Student: The target is a nucleotide-binding universal stress protein of the UspA family, from Clostridia.

Target sequence: MLSKLAEELLAKNQLEAVNTSIDRIILAVDGSAPAIEATKYAIGLAKRNSSEIIAIFVDPDGEDAVIPENEWELLAKKTKRVRYGLAGLKLAHKYGKAYCINVKLLLLSGNPVKQIINVAEKEGADLIITGDTGLTGIKRIALGSIAEAVVEASDVPVLVVKGRKIL

Starting minibinder: MRAIELVEERRLPSGRLQFRARLNEGARPVPGAEGRLLDIDVPPGTEVELYVKVDPSDEEAVEAFRALRR

Tutor: The structures and the effect of every substitution are inferred by computer prediction, not measured.

Student: What happens with Asp39 to Pro? This binder loop residue only grazes target Asn49.

Tutor: Computed binding goes up sharply, and this becomes the baseline. The binder shifts, and Pro39 rests against target Thr20, Ser21, Ile22 and Asn49, with a backbone hydrogen bond to Asn49. Binder Arg36 gains a hydrogen bond to target Ser21 and a salt bridge to Asp126. The rigid ring probably both fills this spot and steadies the loop.

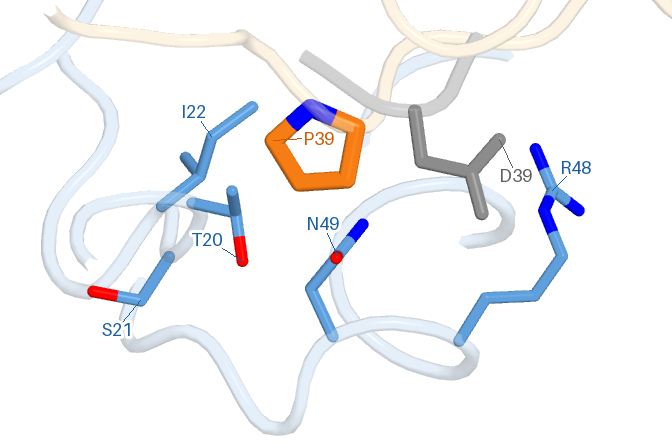
Asp39 to Pro near target Thr20, Ser21, Ile22 and Asn49, with the old side chain gray, the new one orange and target residues blue. The close-ups each come from a single predicted structure, whose polar contacts are dashed; the text counts only contacts that most of the models share.

Student: What about Pro39 to Tyr with Val48 to Ile? The proline has those contacts, and binder Val48 lies against target Tyr41 and Leu159.

Tutor: The pair comes out behind in the prediction. Ile48 keeps the valine's partners, while Tyr39 retains only the backbone bond to target Asn49. Lost proline packing is the likelier cause, though the substitutions are not separated.

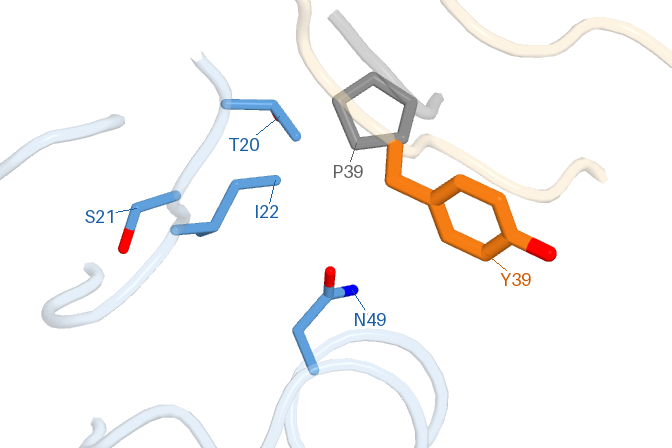
Pro39 to Tyr beside target Thr20, Ser21, Ile22 and Asn49.

Student: And Pro13 to Arg with Asp41 to Phe? Pro13 has no lasting target contact. Asp41 lies against target Arg48, forms a salt bridge with it, and hydrogen-bonds through its backbone to target Tyr41.

Tutor: The prediction is about level, so the baseline stays. Arg13 finds no steady partner. Phe41 gives up the salt bridge but keeps the other contacts, suggesting the charge pair is dispensable.

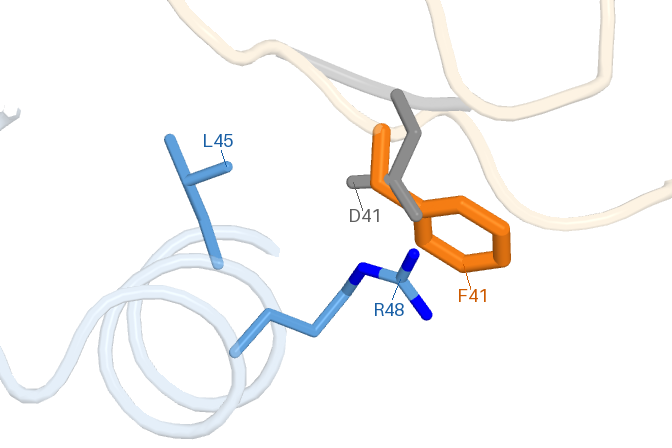
Asp41 to Phe near target Leu45 and Arg48.

Student: How do Leu12 to Thr, Thr46 to Val, Glu47 to Arg and Leu50 to Ile fare? Leu12 has no steady contact, and Thr46 brushes target Tyr41 and Val161. Glu47 packs and pairs backbones with target Lys162, and Leu50 touches target Leu159.

Tutor: They come out ahead in the prediction, and all are carried forward. Arg47 extends the backbone pairing to target Gly163, and Ile50 reaches Pro157 as well as Leu159. Val46 makes only glancing contact, and Thr12 nothing steady. Binder Ile40 now meets target Ile22 and Leu127. Valine and isoleucine favor strands and may firm up the pairing, but no single substitution can take the credit.

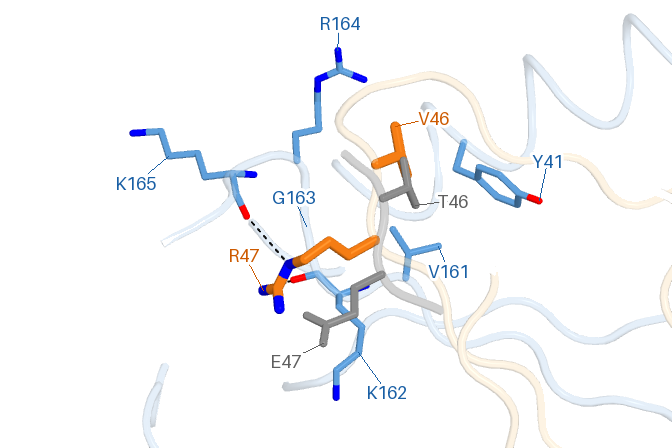
Glu47 to Arg and Thr46 to Val beside target Tyr41 and Val161 through Lys165.

Student: Take Gln18 to Leu, Leu38 to Met, Glu49 to Gln and Lys53 to Arg. Gln18 skims target Val151, Leu38 touches Pro157, and Glu49 pairs with Val160 and lies against Lys162. Lys53 hydrogen-bonds to the backbone of target Val151, Glu152 and Ser154.

Tutor: Computed binding goes down steeply. Leu18 packs against target Val151, Met38 adds Ile22, and Gln49 keeps its partners. Arg53 gains a salt bridge to target Asp155 but loses the bond to Val151. Binder Pro39 also lets go of target Asn49, and Ile40 of Ile22. Those losses may outweigh the gains, but the culprit is unclear.

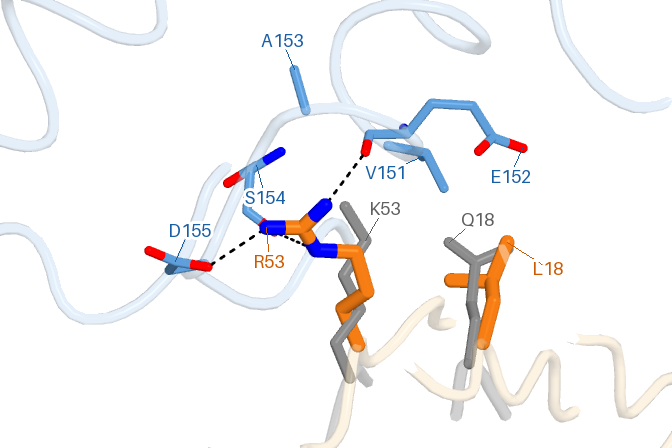
Lys53 to Arg and Gln18 to Leu near target Val151 through Asp155.

Student: What about Ile40 to Val alone? The isoleucine sits against target Ile22, Leu127 and Leu159.

Tutor: It falls behind in the prediction. Val40 only brushes target Ile22, Tyr41, Leu45 and Leu159, and no longer reaches Leu127. One carbon shorter, it seems too small for this hydrophobic patch.

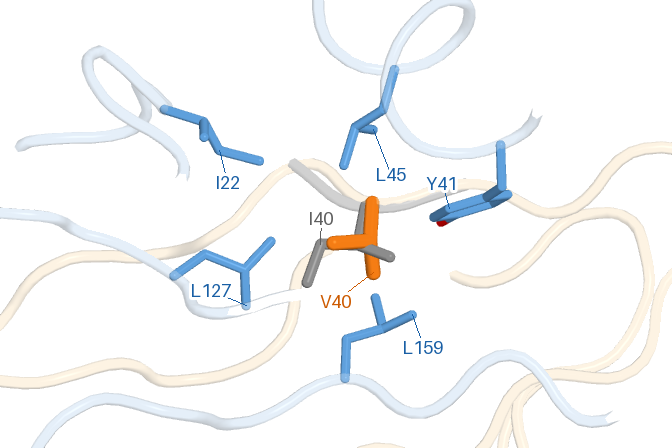
Ile40 to Val among target Ile22, Tyr41, Leu45, Leu127 and Leu159.

Student: And Arg10 to Tyr with Glu49 to Ala? Arg10 forms a salt bridge with target Glu152, and Glu49 contacts target Val160 and Lys162.

Tutor: Computed binding goes down. Tyr10 offers target Glu152 a hydrogen bond in place of the salt bridge. Ala49 keeps the backbone pairing but cannot reach target Lys162, and binder Ile40 loses some packing. Either substitution could be responsible.

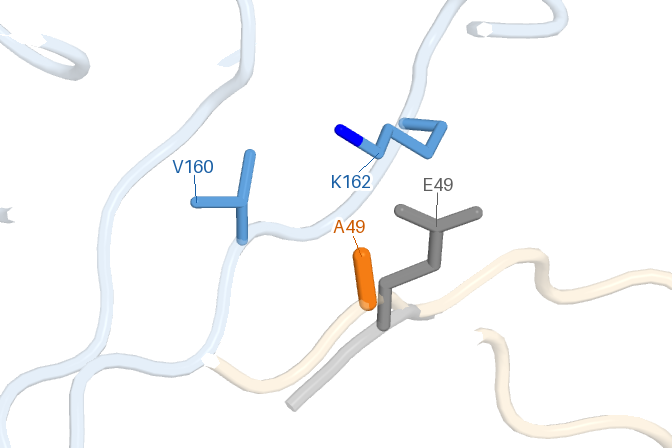
Glu49 to Ala beside target Val160 and Lys162.

Student: What of Glu59 to Gln and Glu63 to Ser? Both lie in the binder's helix, without steady target contacts.

Tutor: The prediction hardly moves, and the baseline stands. Neither new residue engages the target, which probably explains it.

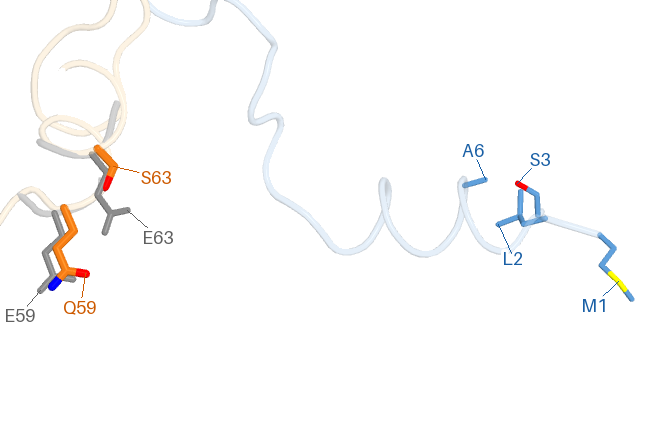
Glu63 to Ser and Glu59 to Gln, shown with target Met1, Leu2, Ser3 and Ala6.

Student: Suppose Pro13 to Arg is paired with Gln18 to Leu. In this baseline, Pro13 grazes target Glu152 and Gln18 grazes Val151.

Tutor: Computed binding goes up, and both join the baseline. Arg13 lies against target Glu152 and hydrogen-bonds to it through the backbone, while Leu18 gives Val151 a nonpolar partner. Binder Thr12 also meets Glu152, and Gly45 pairs with target Lys165. Better coverage of this target helix is a plausible reason. Each substitution appeared earlier in a round that brought no gain, so context seems to matter.

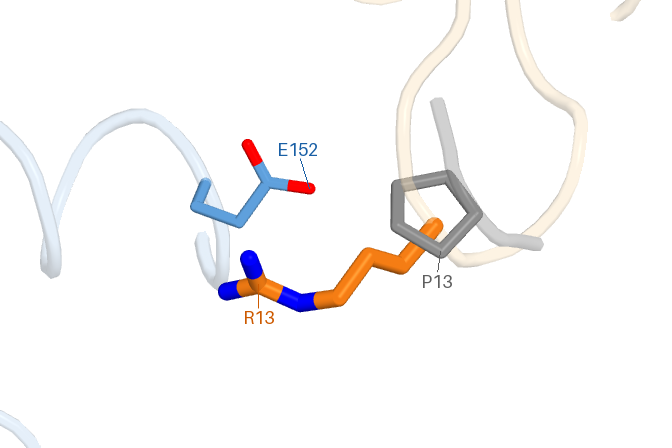
Pro13 to Arg beside target Glu152.

Student: What does Asp41 to Phe do by itself? The aspartate still contacts target Tyr41 and forms its salt bridge with Arg48.

Tutor: Computed binding is essentially unchanged, and Asp41 stays. Phe41 keeps the backbone bond and lies against target Arg48, though binder Pro39 loses target Asn49 and Ile40 loses Ile22. The ring's contact with the arginine may offset what is lost.

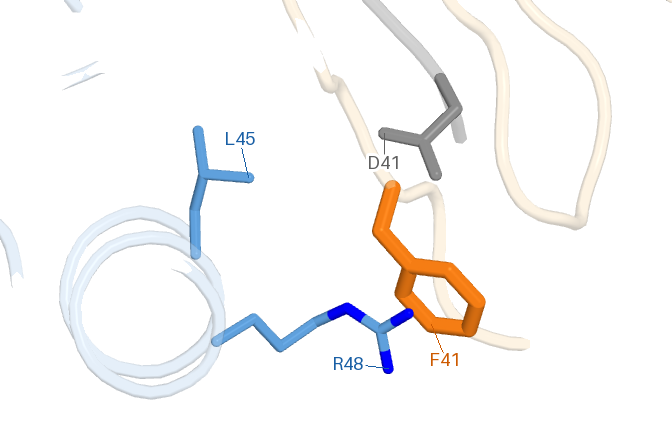
Asp41 to Phe near target Leu45 and Arg48.

Student: And Ala27 to Glu together with Asp41 to Phe? Ala27 has no steady contact, and Asp41 is as before.

Tutor: This combination comes out behind in the prediction. Glu27 forms a salt bridge with target Arg48, and Phe41 behaves as it did alone. Since Phe41 alone is neutral, Glu27 appears to be the cost here, although the contacts do not show why.

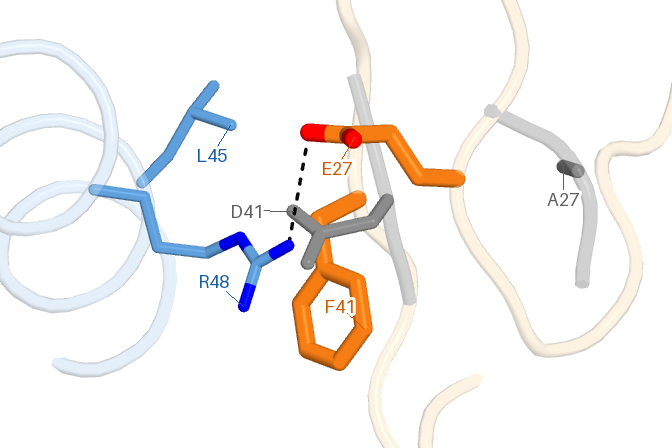
Asp41 to Phe and Ala27 to Glu near target Leu45 and Arg48.

Student: How about Leu37 to Arg with Lys53 to Pro? Leu37 pairs backbones with target Asn19, and Lys53 bonds to the backbone of target Val151, Glu152 and Ser154.

Tutor: The design lands far behind in the prediction. The binder shifts, Arg37 has no steady contact, and binder Arg36 loses target Ser21 and Asp126. Pro53 trades the lysine's hydrogen bonds for packing against target Asp155 and Val156. This round alone cannot divide the blame.

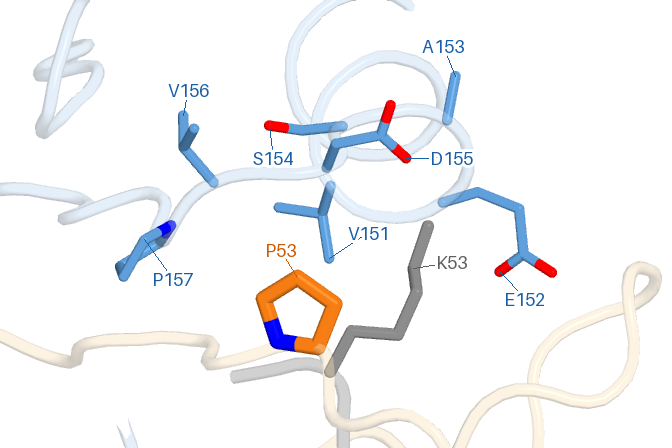
Lys53 to Pro beside target Val151 through Pro157.

Student: Then what about Leu37 to Arg alone, at that backbone pairing with target Asn19?

Tutor: Computed binding again goes down sharply. The binder moves, the pairing disappears, and binder Arg36 loses the same partners. This substitution is enough to account for the previous drop. Leucine may help position this strand, though its backbone contact does not explain why the side chain matters.

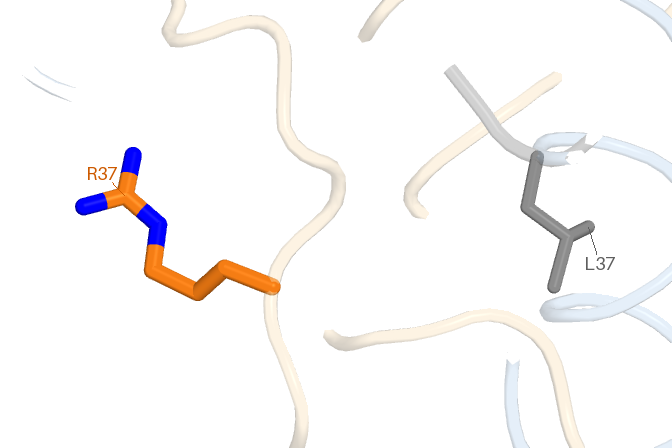
Leu37 to Arg, with the old binder overlaid on the new pose and no target residue near enough to draw.

Student: Consider Arg10 to Met, Arg28 to Leu, Leu37 to Phe and Tyr51 to Gln. Arg10 pairs with target Glu152, Arg28 brushes Asn49, and Leu37 bonds to Asn19. Tyr51 covers target Val151 and Val160 and pairs backbones with Val158.

Tutor: They come out well behind in the prediction. Met10 and Leu28 have no steady partners, Phe37 merely grazes target Thr20, and Gln51 loses Val160. A salt bridge, a backbone link and hydrophobic packing vanish together, and any of them could contribute.

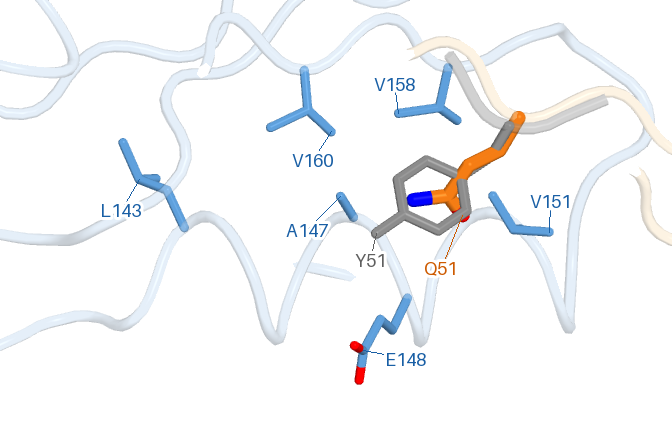
Tyr51 to Gln near target Val151, Val158 and Val160.

Student: What if Leu37 to Asn is the only change at the link to target Asn19?

Tutor: Computed binding goes down, though less than with arginine. Asn37 pairs with the backbone of target Val18 and Thr20 instead, while binder Arg36 and Pro39 lose their contacts with target Ser21. The altered pairing apparently unsettles its neighbors.

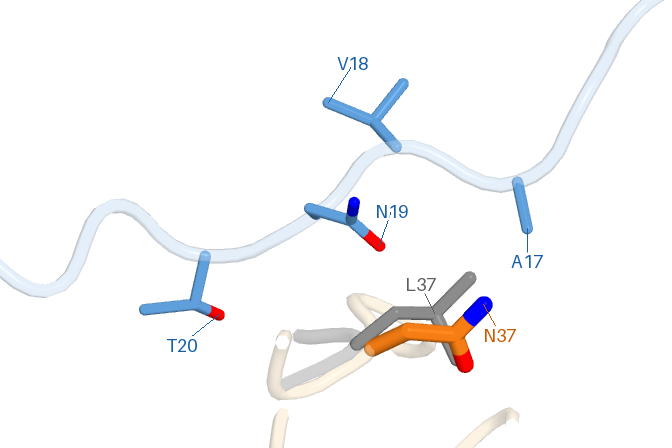
Leu37 to Asn beside target Ala17 through Thr20.

Student: And Arg13 to Pro, Val46 to Ser, Ile50 to Leu and Ala64 to Leu? Arg13 holds target Glu152, Val46 skims Tyr41, Val161 and Gly163, and Ile50 touches Pro157 and Leu159. Ala64 has no steady contact.

Tutor: The set comes out behind in the prediction. Pro13 only grazes target Glu152, Ser46 only grazes Arg164, and Leu50 loses Pro157. Leu64 picks up target Ala6, but that seemingly cannot make up for undoing contacts gained in earlier rounds.

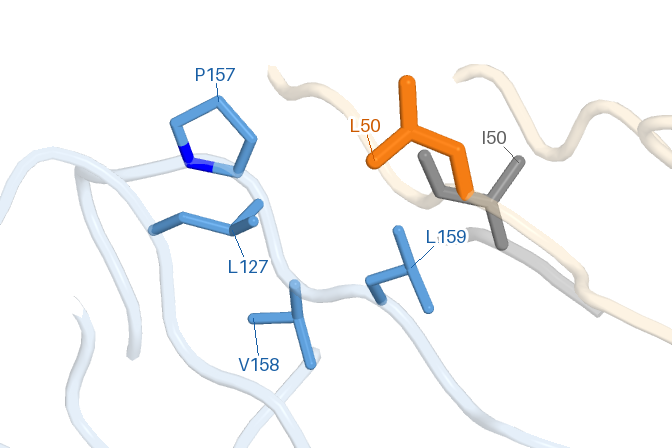
Ile50 to Leu near target Leu127, Pro157, Val158 and Leu159.

Student: How does Asp41 to Phe combine with Lys53 to Pro? Asp41 contacts target Tyr41 and Arg48, and Lys53 bonds to the target backbone around Glu152.

Tutor: It is roughly a tie in the prediction, so neither is kept. Phe41 again lies against target Arg48, and Pro53 against Asp155 and Val156. Packing may substitute for the lysine's hydrogen bonds, which further points to Arg37 as the trouble in the earlier pair.

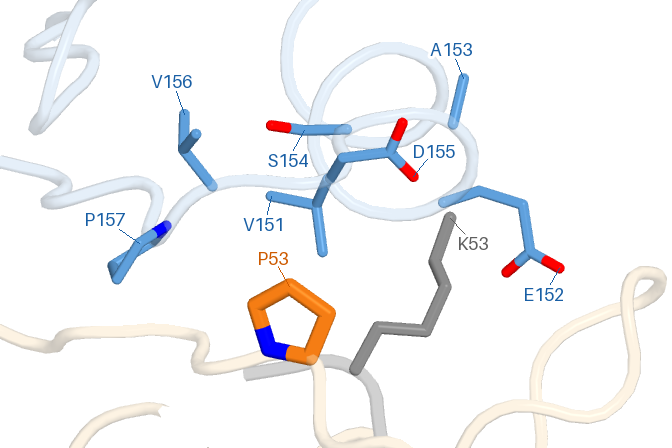
Lys53 to Pro beside target Val151 through Pro157.

Student: What about Arg36 to Gln, Leu37 to Glu, Gly45 to Trp and Glu49 to Leu? Arg36 contacts target Asn19, Ser21 and Asp126, and Leu37 pairs with Asn19. Gly45 pairs with target Lys165, and Glu49 contacts Val160 and Lys162.

Tutor: Computed binding goes down heavily. The binder sits differently, with Gln36 at target Ala98 and Tyr99, and Glu37 without a steady partner. Trp45 trades the backbone bond for packing against target Lys165, while Leu49 keeps its contacts. Losing the anchors at binder positions 36 and 37 is a plausible cause, though not an isolated one.

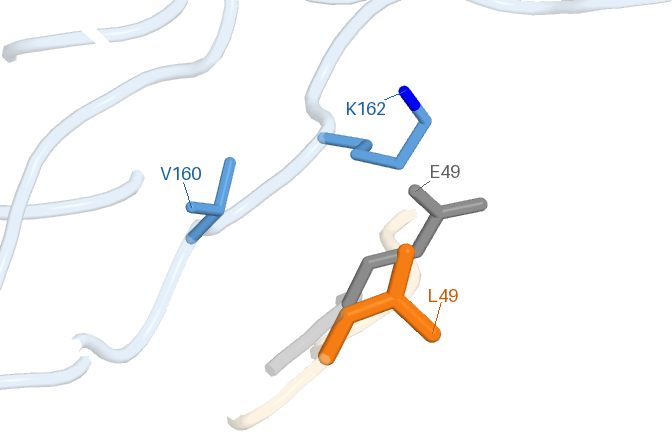
Glu49 to Leu beside target Val160 and Lys162.

Student: And Arg16 to Glu, Ala21 to Phe, Pro39 to Asp and Leu68 to His? Arg16 forms a salt bridge with target Asp155, and Pro39 nestles against Thr20, Ser21, Ile22 and Asn49. Ala21 and Leu68 have no steady contacts.

Tutor: The prediction puts this far behind. Glu16 places a negative charge beside target Asp155, and Asp39 keeps only the backbone bond to Asn49. Phe21 and His68 make no lasting contact. Repulsion and lost proline packing probably both count, and the drop mirrors the first round's gain.

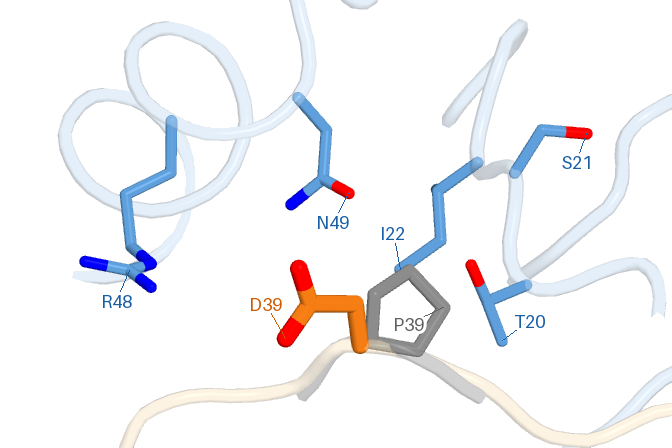
Pro39 to Asp near target Thr20, Ser21, Ile22 and Asn49.

Student: Which design is best overall?

Tutor: The one carrying Leu12 to Thr, Pro13 to Arg, Gln18 to Leu, Asp39 to Pro, Thr46 to Val, Glu47 to Arg and Leu50 to Ile. It comes out far ahead of the start in the prediction, with a confidently modelled interface.

Its sequence is: MRAIELVEERRTRSGRLLFRARLNEGARPVPGAEGRLLPIDVPPGVRVEIYVKVDPSDEEAVEAFRALRR

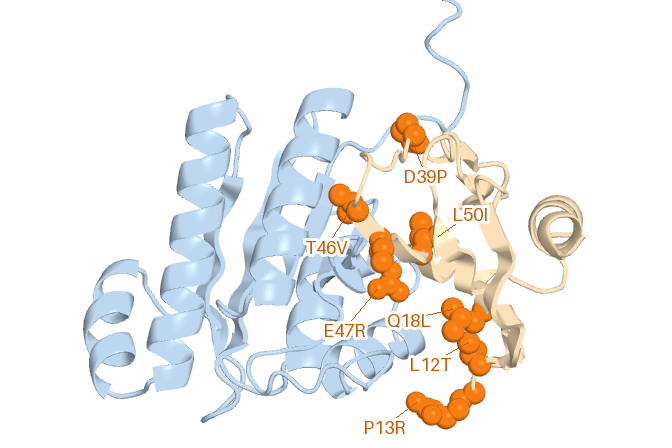
The final complex, with the target pale blue, the binder pale orange and side chains that differ from the start as orange spheres.

Student: So what does this target want from a binder?

Tutor: The predictions favor a binder strand that pairs with the target backbone from Val158 to Gly163, with Val48, Ile50, Tyr51 and Val52 covering the nonpolar surface around target Pro157, Leu159 and Val160. The clearest single-position preferences are on the binder stretch before it: leucine at 37 for pairing with target Asn19, proline at 39 against Thr20 to Ile22, and isoleucine at 40, long enough to reach Leu127.

With less certainty, since they changed only in groups, the predictions favor binder arginines at 10 and 13 by target Glu152, at 16 by Asp155 and at 36 by Asp126, plus leucine at 18 against Val151. Binder positions 41, 53, 59 and 63 tolerate some changes.

They argue against arginine or asparagine at binder position 37, a shorter side chain at 40, and probably an acid facing target Asp155. An added salt bridge is no guarantee of higher computed binding, particularly when existing packing is lost along the way.